Engineer: The target is the bacterial flagellar protein FliJ: MAGDLSVLIRLHKHELDEKQKELKELYDRMEQLEEKQQQLQEAMEREKRAVEESGDDVHFTYAGFRRKADLERAALAKDMQKLEEKIFKTRDEMLDIFGEMKRYDIAQELRLRLEADERRLAETKSLDEIALETFRRNAE

The starting design is a 69-residue minibinder: MSLYKKEKKAFEKFFKLFNAILDAMDDLDDSGDFDEEIIKELLDAMDELFKSFNKAMKEFRKLMKKKKK

Co-folded model of the target and the binder:
């Protein structure tokens, strides 16, 4: 009996730790892509202002910059979409593991141990009553 | 703060609390001393953690669906 709960805890903790590491890496990667997207947007706005302030002969350079920036922005959006799908799948897998743990494994084991403790306490109380009765008889 | 950053933060908080509950259960198993009040507190803590986490994840799903629209 000792260690059965510990074995269940280790098994599910290992599964969750693996999913936590995977999910953390996915979220960290998404933060990196969001940062790149923000940096690109800021660069596009800075270049637009610089062209508006500088005059006619830089207009052609801006058009080329804008085309390359638009392509990079679309590529980032595509990568972010793929990453989001992986995050969603991993998140759902973790929720399934948590539900399994609550429903069948750890909560059930703890409830069985609580019931066993209640039986042990009732038996101890009954044995104490028998000991008191035996003592009373012997003192007579 | 992006929705993904908020969700990551929610997961980190959940794992910290969940590991604390698991550590308490492991300590209980090691001791062999099954105090009814401690067992009840651990079961209640687990129930509350799962409720709170499930609610947060449902809310994040709704917000992420809404943002795509």
């Amino acid at each position: 009996m000792a260690g059965d709960l510990s074995v269940l805890i280790r098994l599910h903790k290992h599964e969750l730790d693996e999913k936590q590491k995977e999910l953390k890496e996915l979220y960290d990667r998404m933060e990196q892509l969001e940062e790149k997207q923000q940096q690109l947007q800021e660069a596009m706005e800075r270049e637009k202002r610089a062209v508006e302030e500088s005059g006619d002969d830089v207009h052609f350079t801006y058009a080329g910059f804008r085309r390359k920036a638009d392509l990079e922005r679309a590529a980032l959006a595509k990568d972010m979409q793929k990453l989001e799908e992986k995050i969603f799948k991993t998140r759902d897998e973790m929720l399934d593991i948590f539900g399994e743990m609550k429903r069948y494994d750890i909560a059930q084991e703890l409830r069985l141990r609580l019931e066993a403790d209640e039986r042990r306490l009732a038996e101890t109380k009954s044995l104490d009553e028998i000991a008191l009765e035996t003592f009373r008889r012997n003192a007579e | 703060m992006s929705l993904y950053k908020k969700e990551k933060k929610a997961f980190e908080k959940f794992f910290k609390l969940f590991n604390a509950i698991l550590d308490a259960m492991d300590d209980l198993d090691d001791s062999g001393d099954f105090d009814e009040e401690i067992i009840k507190e651990l079961l209640d803590a687990m129930d509350e953690l799962f409720k709170s986490f499930n609610k947060a994840m449902k809310e994040f799903r709704k917000l992420m669906k809404k943002k795509k629209k």

Where does it sit?

Analyst: Its two helices lie along a helical face of FliJ, covering the target's hydrophobic Leu16, Leu23, Tyr27, Met94, Leu95 and Phe98, among charged residues such as Lys13, Arg91 and Lys102. All structures and outcomes here are computed, not measured. Each mutant is compared with the template, the best design so far.

Engineer: Binder Tyr4 touches target Tyr27 and Met30 and hydrogen-bonds to Glu84, while binder Phe53 meets target Leu95 and Phe98. Is Y4W with F53Y favourable for binding?

Analyst: Yes, it is predicted to be, and this becomes the template. Trp4 gives up the hydrogen bond but adds target Glu34 and Ile87, and Tyr53 meets target Met94. The larger indole may cover its patch better, but the pose also shifts, and neither change is isolated.

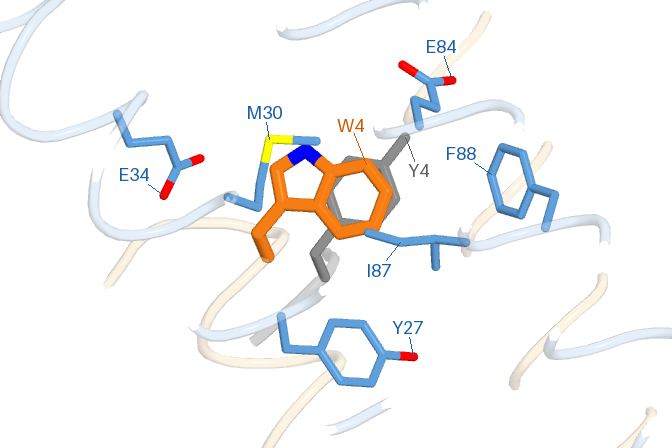
Y4W with target Tyr27, Met30, Glu34, Glu84 and Ile87, showing the old side chain in gray, the new in orange and target residues in blue. In every panel, a dashed line is a polar contact in that particular model; the discussion ignores those that don't recur across predictions.

Engineer: In the binder's loop, Asp33 has no stable contact and Phe34 rests on target Arg113. Would D33N with F34Y bind weaker or stronger?

Analyst: Probably neither; predicted binding is roughly equal, so the template stays. Tyr34 hydrogen-bonds to target Arg113 and Asp117, and Asn33 grazes the latter. Such bonds may only replace those made with water.

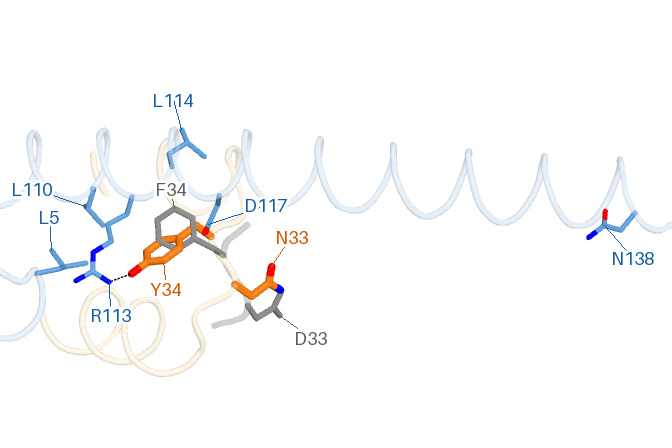
F34Y and D33N with target Leu110, Arg113, Leu114 and Asp117.

Engineer: Binder Phe11 lies against target Gln20, Leu23 and Tyr27, while binder Asp33 is free. Predict the consequence of F11W with D33V.

Analyst: No change in engagement is expected, and neither is kept. Trp11 adds a hydrogen bond to target Gln20 and reaches Met94, while Val33 finds no partner. Binder Glu7 loses its hydrogen bond to target Tyr27, so gains and losses may cancel.

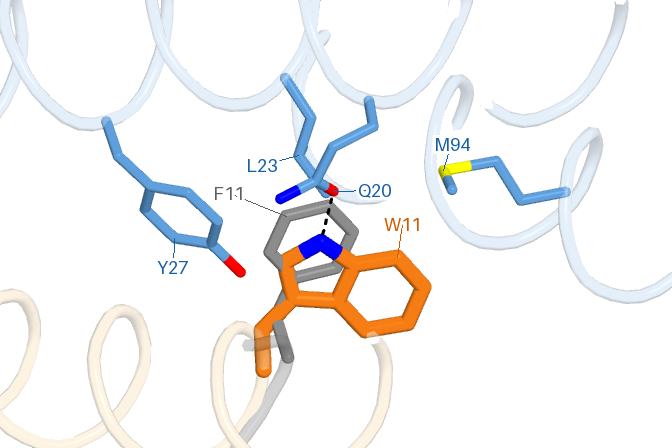
F11W with target Gln20, Leu23, Tyr27 and Met94.

Engineer: Take that same Phe11, plus binder Asp26, which bonds to target Ser6 and Arg10. Is F11T with D26E favourable?

Analyst: Yes, the prediction is favourable, and both carry forward. Thr11 touches only target Tyr27, while Glu26 lies against target Ile9 and forms salt bridges with Arg10 and Lys13. The longer acid plausibly reaches this basic patch better, though either change could be responsible.

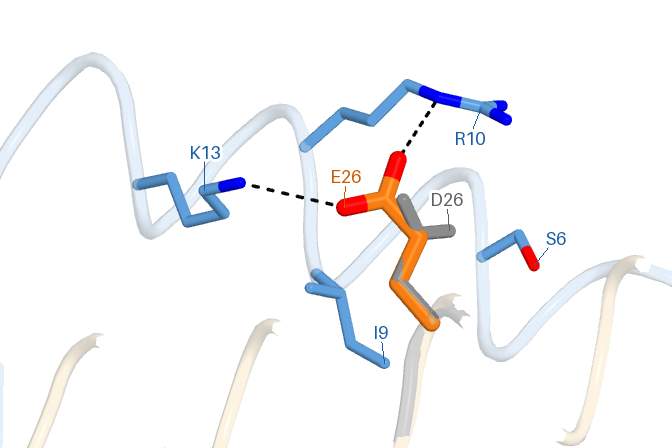
D26E with target Ser6, Ile9, Arg10 and Lys13, the old binder overlaid on the new pose.

Engineer: Binder Met25 grazes target Ile9, and binder Ala45 has no lasting contact. Would M25Q with A45R bind weaker or stronger?

Analyst: Weaker, by the prediction, so both are dropped. Their own contacts are unchanged, but binder Phe14, Leu22 and Glu26 lose interactions with target Phe98, Ile9 and Arg10, respectively. That suggests an indirect effect on how the helices sit.

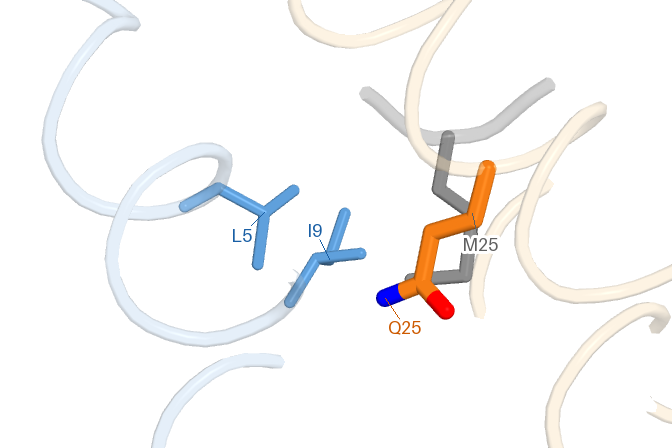
M25Q with target Leu5 and Ile9.

Engineer: Binder Thr11 touches target Tyr27, and binder Leu42 has no regular partner on FliJ. What do you predict for T11F with L42V?

Analyst: Weaker engagement is expected, and the template stands. Phe11 adds target Gln20, Leu23 and Met94, yet binder Glu26 and Asp30 lose their salt bridges to target Arg10. The ring may alter the fit, or Val42 may loosen the binder's own packing.

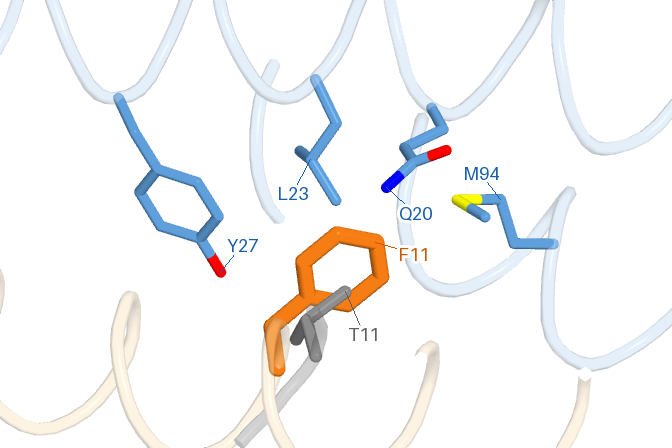
T11F with target Gln20, Leu23, Tyr27 and Met94.

Engineer: Neither Glu36 nor Glu37 of the binder holds a steady contact. Is E36V with E37D favourable?

Analyst: It is predicted to be neutral and is not kept. Val36 reaches target Leu110 and Leu114, while Asp37 stays free. Extra hydrophobic contact at this edge seems to be worth little.

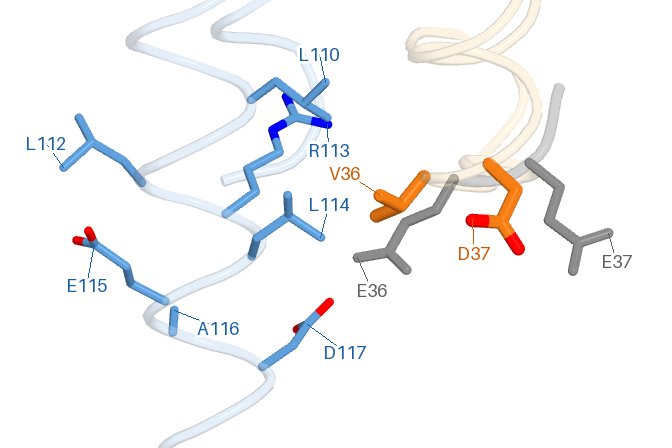
E36V and E37D with target Leu110, Arg113, Leu114 and Asp117.

Engineer: Binder Asp47 forms a salt bridge with target Lys102, and binder Ser52 has no partner. Would D47E with S52D bind weaker or stronger?

Analyst: Modelled binding is weaker, so the template stays. Glu47 keeps the bridge and adds packing against target Phe98 and Lys102, while Asp52 remains unengaged. The contacts do not explain the decline.

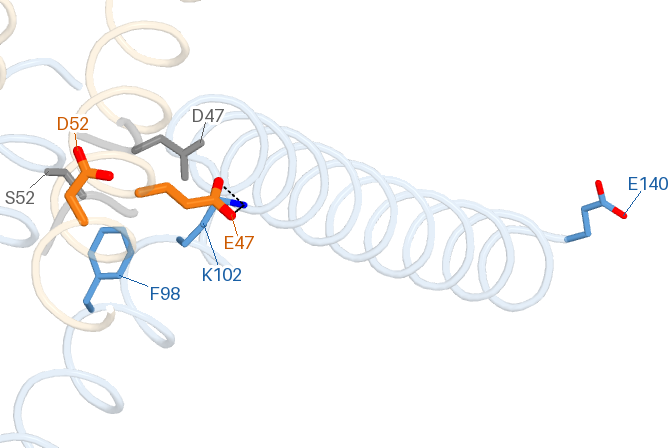
D47E and S52D with target Phe98 and Lys102.

Engineer: Binder Trp4 now covers target Tyr27, Met30, Glu34, Glu84, Ile87 and Phe88, while binder Glu36 is free. Predict the effect of W4F with E36R.

Analyst: Engagement is predicted to weaken, and both are dropped. Phe4 loses target Tyr27, Ile87 and Phe88, and Arg36 gains nothing stable. The smaller ring probably cannot span the patch, although the charge reversal may also matter.

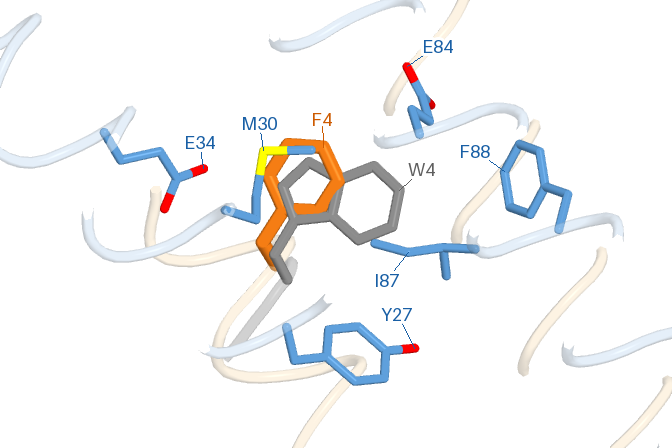
W4F with target Tyr27, Met30, Glu84, Ile87 and Phe88.

Engineer: Binder Phe15 contacts target Leu16, Gln20, Met94 and Phe98, and binder Asn19 skims target Lys13, Asp17 and Gln20. Is F15I with N19K favourable?

Analyst: Yes, as modelled, and this is the new template. Lys19 forms a salt bridge with target Asp17, hydrogen-bonds to Gln20 and lies along Leu16. Ile15 loses target Phe98, but binder Met46 picks it up, and binder Phe14 gains target Met94 and Leu95. Charge pairing and closer seating of neighbours could both contribute.

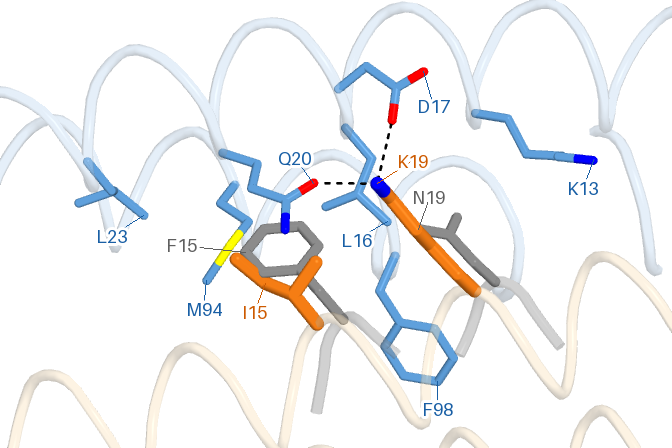
F15I and N19K with target Leu16, Asp17, Gln20, Met94 and Phe98.

Engineer: Binder Leu22 touches target Ile9, Lys13 and Met101. Binder Glu36 now meets target Leu114, near the like-charged Asp117. Would L22E with E36D bind weaker or stronger?

Analyst: Weaker binding is expected, so neither stays. Glu22 hydrogen-bonds to target His12 but loses Met101, Asp36 disengages, and binder Phe14 and Ile15 lose some packing. A carboxylate may be costly in the partly hydrophobic spot that leucine fills.

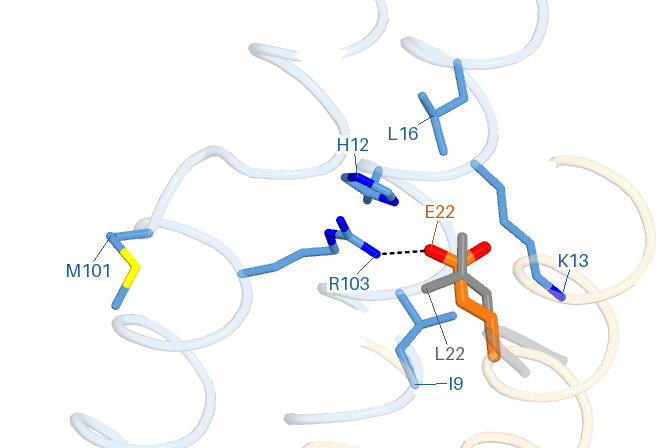
L22E with target Ile9, His12, Lys13 and Met101.

Engineer: Binder Glu12 has no consistent contact. What do you predict for E12M?

Analyst: Stronger engagement is predicted, and the change joins the template. Met12 lies against target Leu23, Lys24 and Tyr27. As the only change, it earns the credit, probably because its flexible nonpolar chain covers surface that glutamate leaves unused.

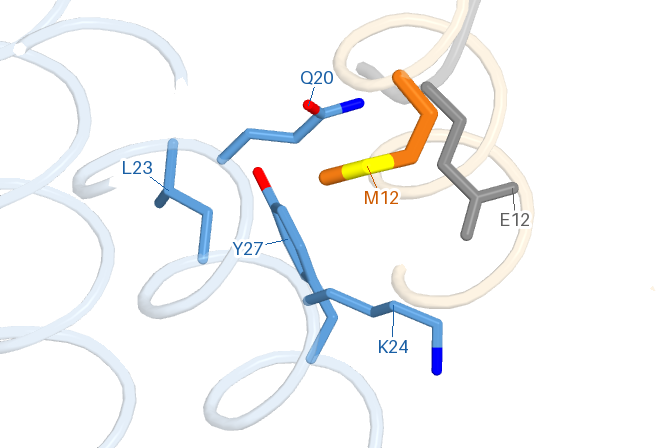
E12M with target Gln20, Leu23, Lys24 and Tyr27.

Engineer: Binder Phe18 touches target Leu16 and Phe98. Binder Asp29 hydrogen-bonds to target Gly3 and Ser6 and touches Leu5. Is F18I with D29Y favourable?

Analyst: It is computed to be neither favourable nor harmful, so the template stays. Ile18 keeps only target Phe98, while Tyr29 covers target Ala2, Leu5 and Ser6 and still bonds to Gly3. The changes might offset each other, or each might matter little.

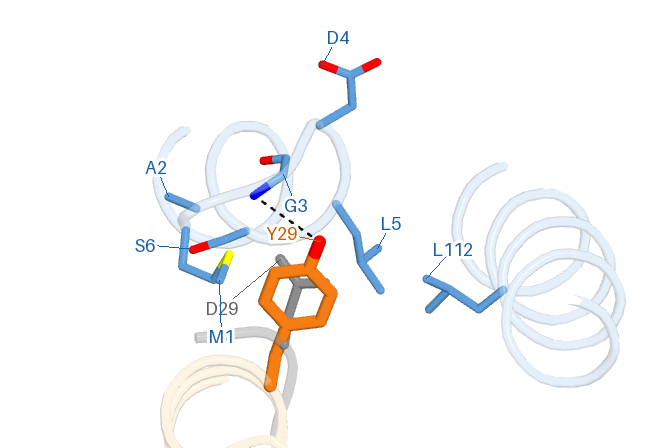
D29Y with target Ala2, Gly3, Leu5 and Ser6, the old binder overlaid on the new pose.

Engineer: Would D29Y alone, replacing that same aspartate, bind weaker or stronger?

Analyst: Roughly equal in the prediction, and it is not adopted. Tyr29 also reaches target Leu110 and Arg113, but binder Glu26 and Asp30 lose interactions with target Ser6. This looks like an even trade, which suggests that F18I also has little effect.

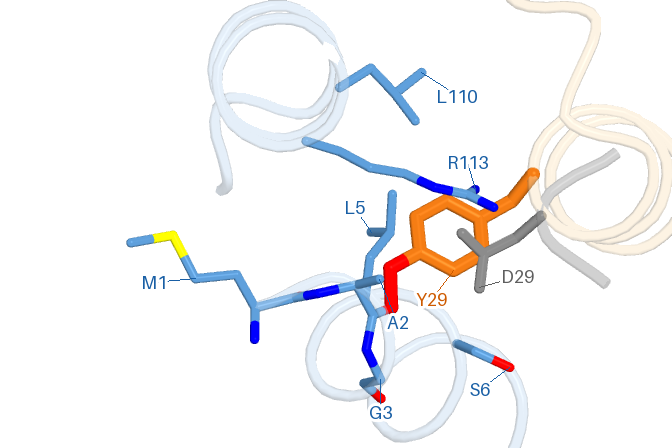
D29Y with target Ala2, Gly3, Leu5, Ser6, Leu110 and Arg113.

Engineer: Binder Met12 covers target Leu23, Lys24 and Tyr27, and binder Ile15 covers target Leu16, Gln20 and Met94. Predict the consequence of M12Y with I15T.

Analyst: Far weaker engagement is predicted, and the template stands. Tyr12 retains only target Lys24, and Thr15 only target Gln20, with a hydrogen bond. Losing hydrophobic packing on neighbouring helical turns is the likely cause, though each change's share is unknown.

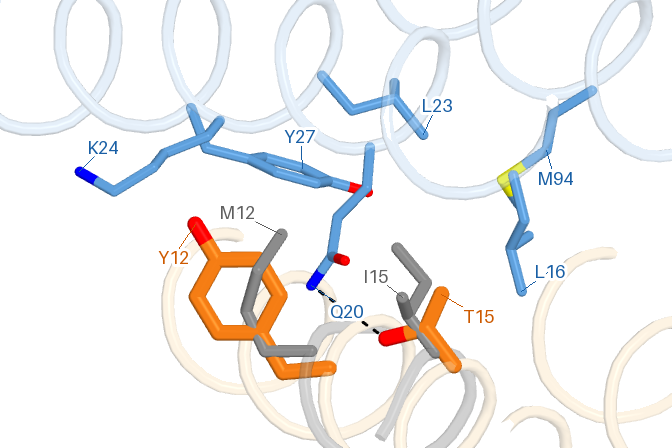
I15T and M12Y with target Leu16, Gln20, Leu23, Lys24, Tyr27 and Met94.

Engineer: Binder Met25 now touches target Ile106, and binder Phe50 rests on target Leu95 and Phe98. Is M25I with F50H favourable?

Analyst: The modelled effect is neutral, and neither is kept. Ile25 switches to target Ile9, and His50 retains target Phe98. A nonpolar chain and a flat ring may be adequate substitutes here.

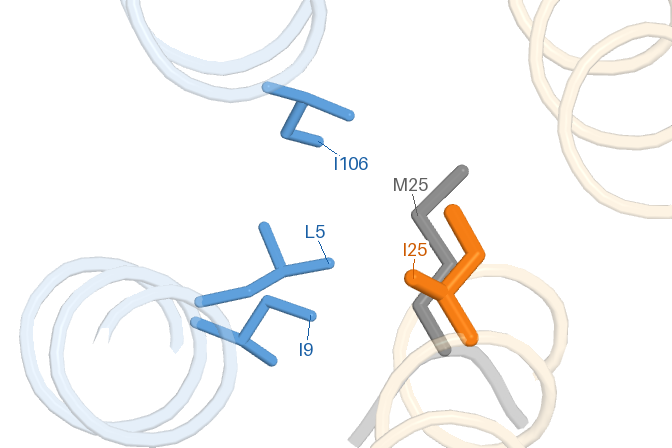
M25I with target Leu5, Ile9 and Ile106.

Engineer: Binder Asp29 contacts target Gly3, Leu5 and Ser6, and binder Asp30 also hydrogen-bonds to that serine. Would D29Y with D30L bind weaker or stronger?

Analyst: Probably neither, as computed, so the template stays. Tyr29 bonds to target Asp4 and covers Leu5, Ser6, Leu110 and Arg113, while Leu30 only brushes target Ser6 and Arg10. Reduced packing by binder Ile15 and Glu26 may offset the gains.

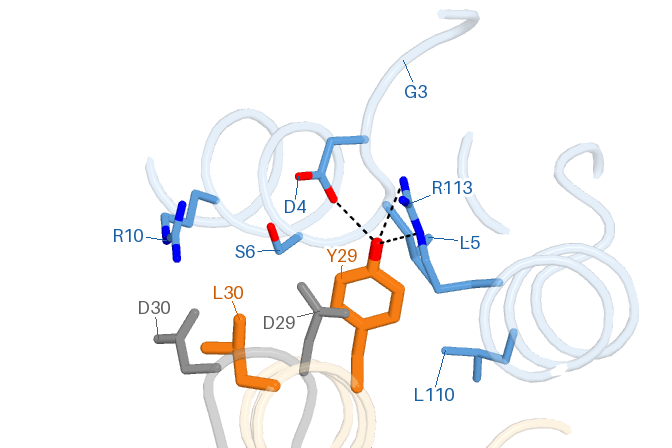
D29Y and D30L with target Asp4, Leu5, Ser6, Arg10, Leu110 and Arg113.

Engineer: Which design is best overall?

Analyst: The one carrying Y4W, F11T, E12M, F15I, N19K, D26E and F53Y: MSLWKKEKKATMKFIKLFKAILDAMEDLDDSGDFDEEIIKELLDAMDELFKSYNKAMKEFRKLMKKKKK

Its predicted binding is far better than the starting design's, and its interface is modelled with confidence.

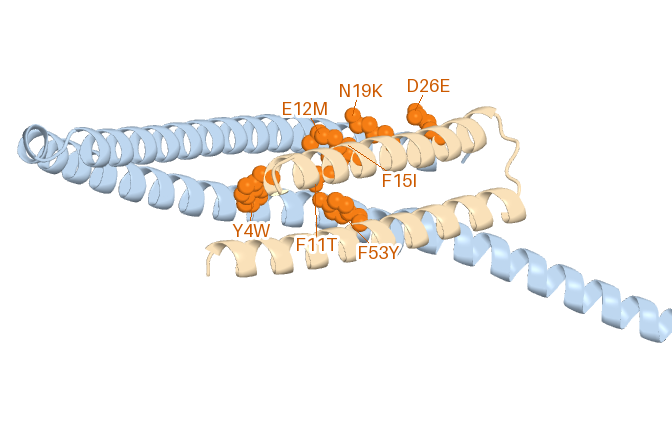
The final complex, with the target pale blue, the binder pale orange and side chains that differ from the start as orange spheres.

Engineer: What does this target want from a binder?

Analyst: The predictions favour a first helix with well-fitted nonpolar side chains: Trp4 spanning target Tyr27, Ile87 and Phe88, Met12 on target Leu23 and Tyr27, Ile15 on target Leu16 and Met94, and Leu22 on target Met101. A small threonine suffices at binder position 11. Binder Phe14, Phe18, Phe50 and Tyr53 together cover target Met94, Leu95 and Phe98.

They also favour complementary charges with enough reach, namely binder Lys19 for target Asp17 and binder Glu26 for target Arg10 and Lys13. Among the retained changes, only E12M is isolated, so the others rest on paired evidence.

With that caveat, the predictions argue against shrinking binder Trp4, placing bulky rings at positions 11 or 12, or making positions 15, 22 or 25 polar. Extra contacts around the binder's loop, at positions 29, 34 and 36, bring no predicted gain.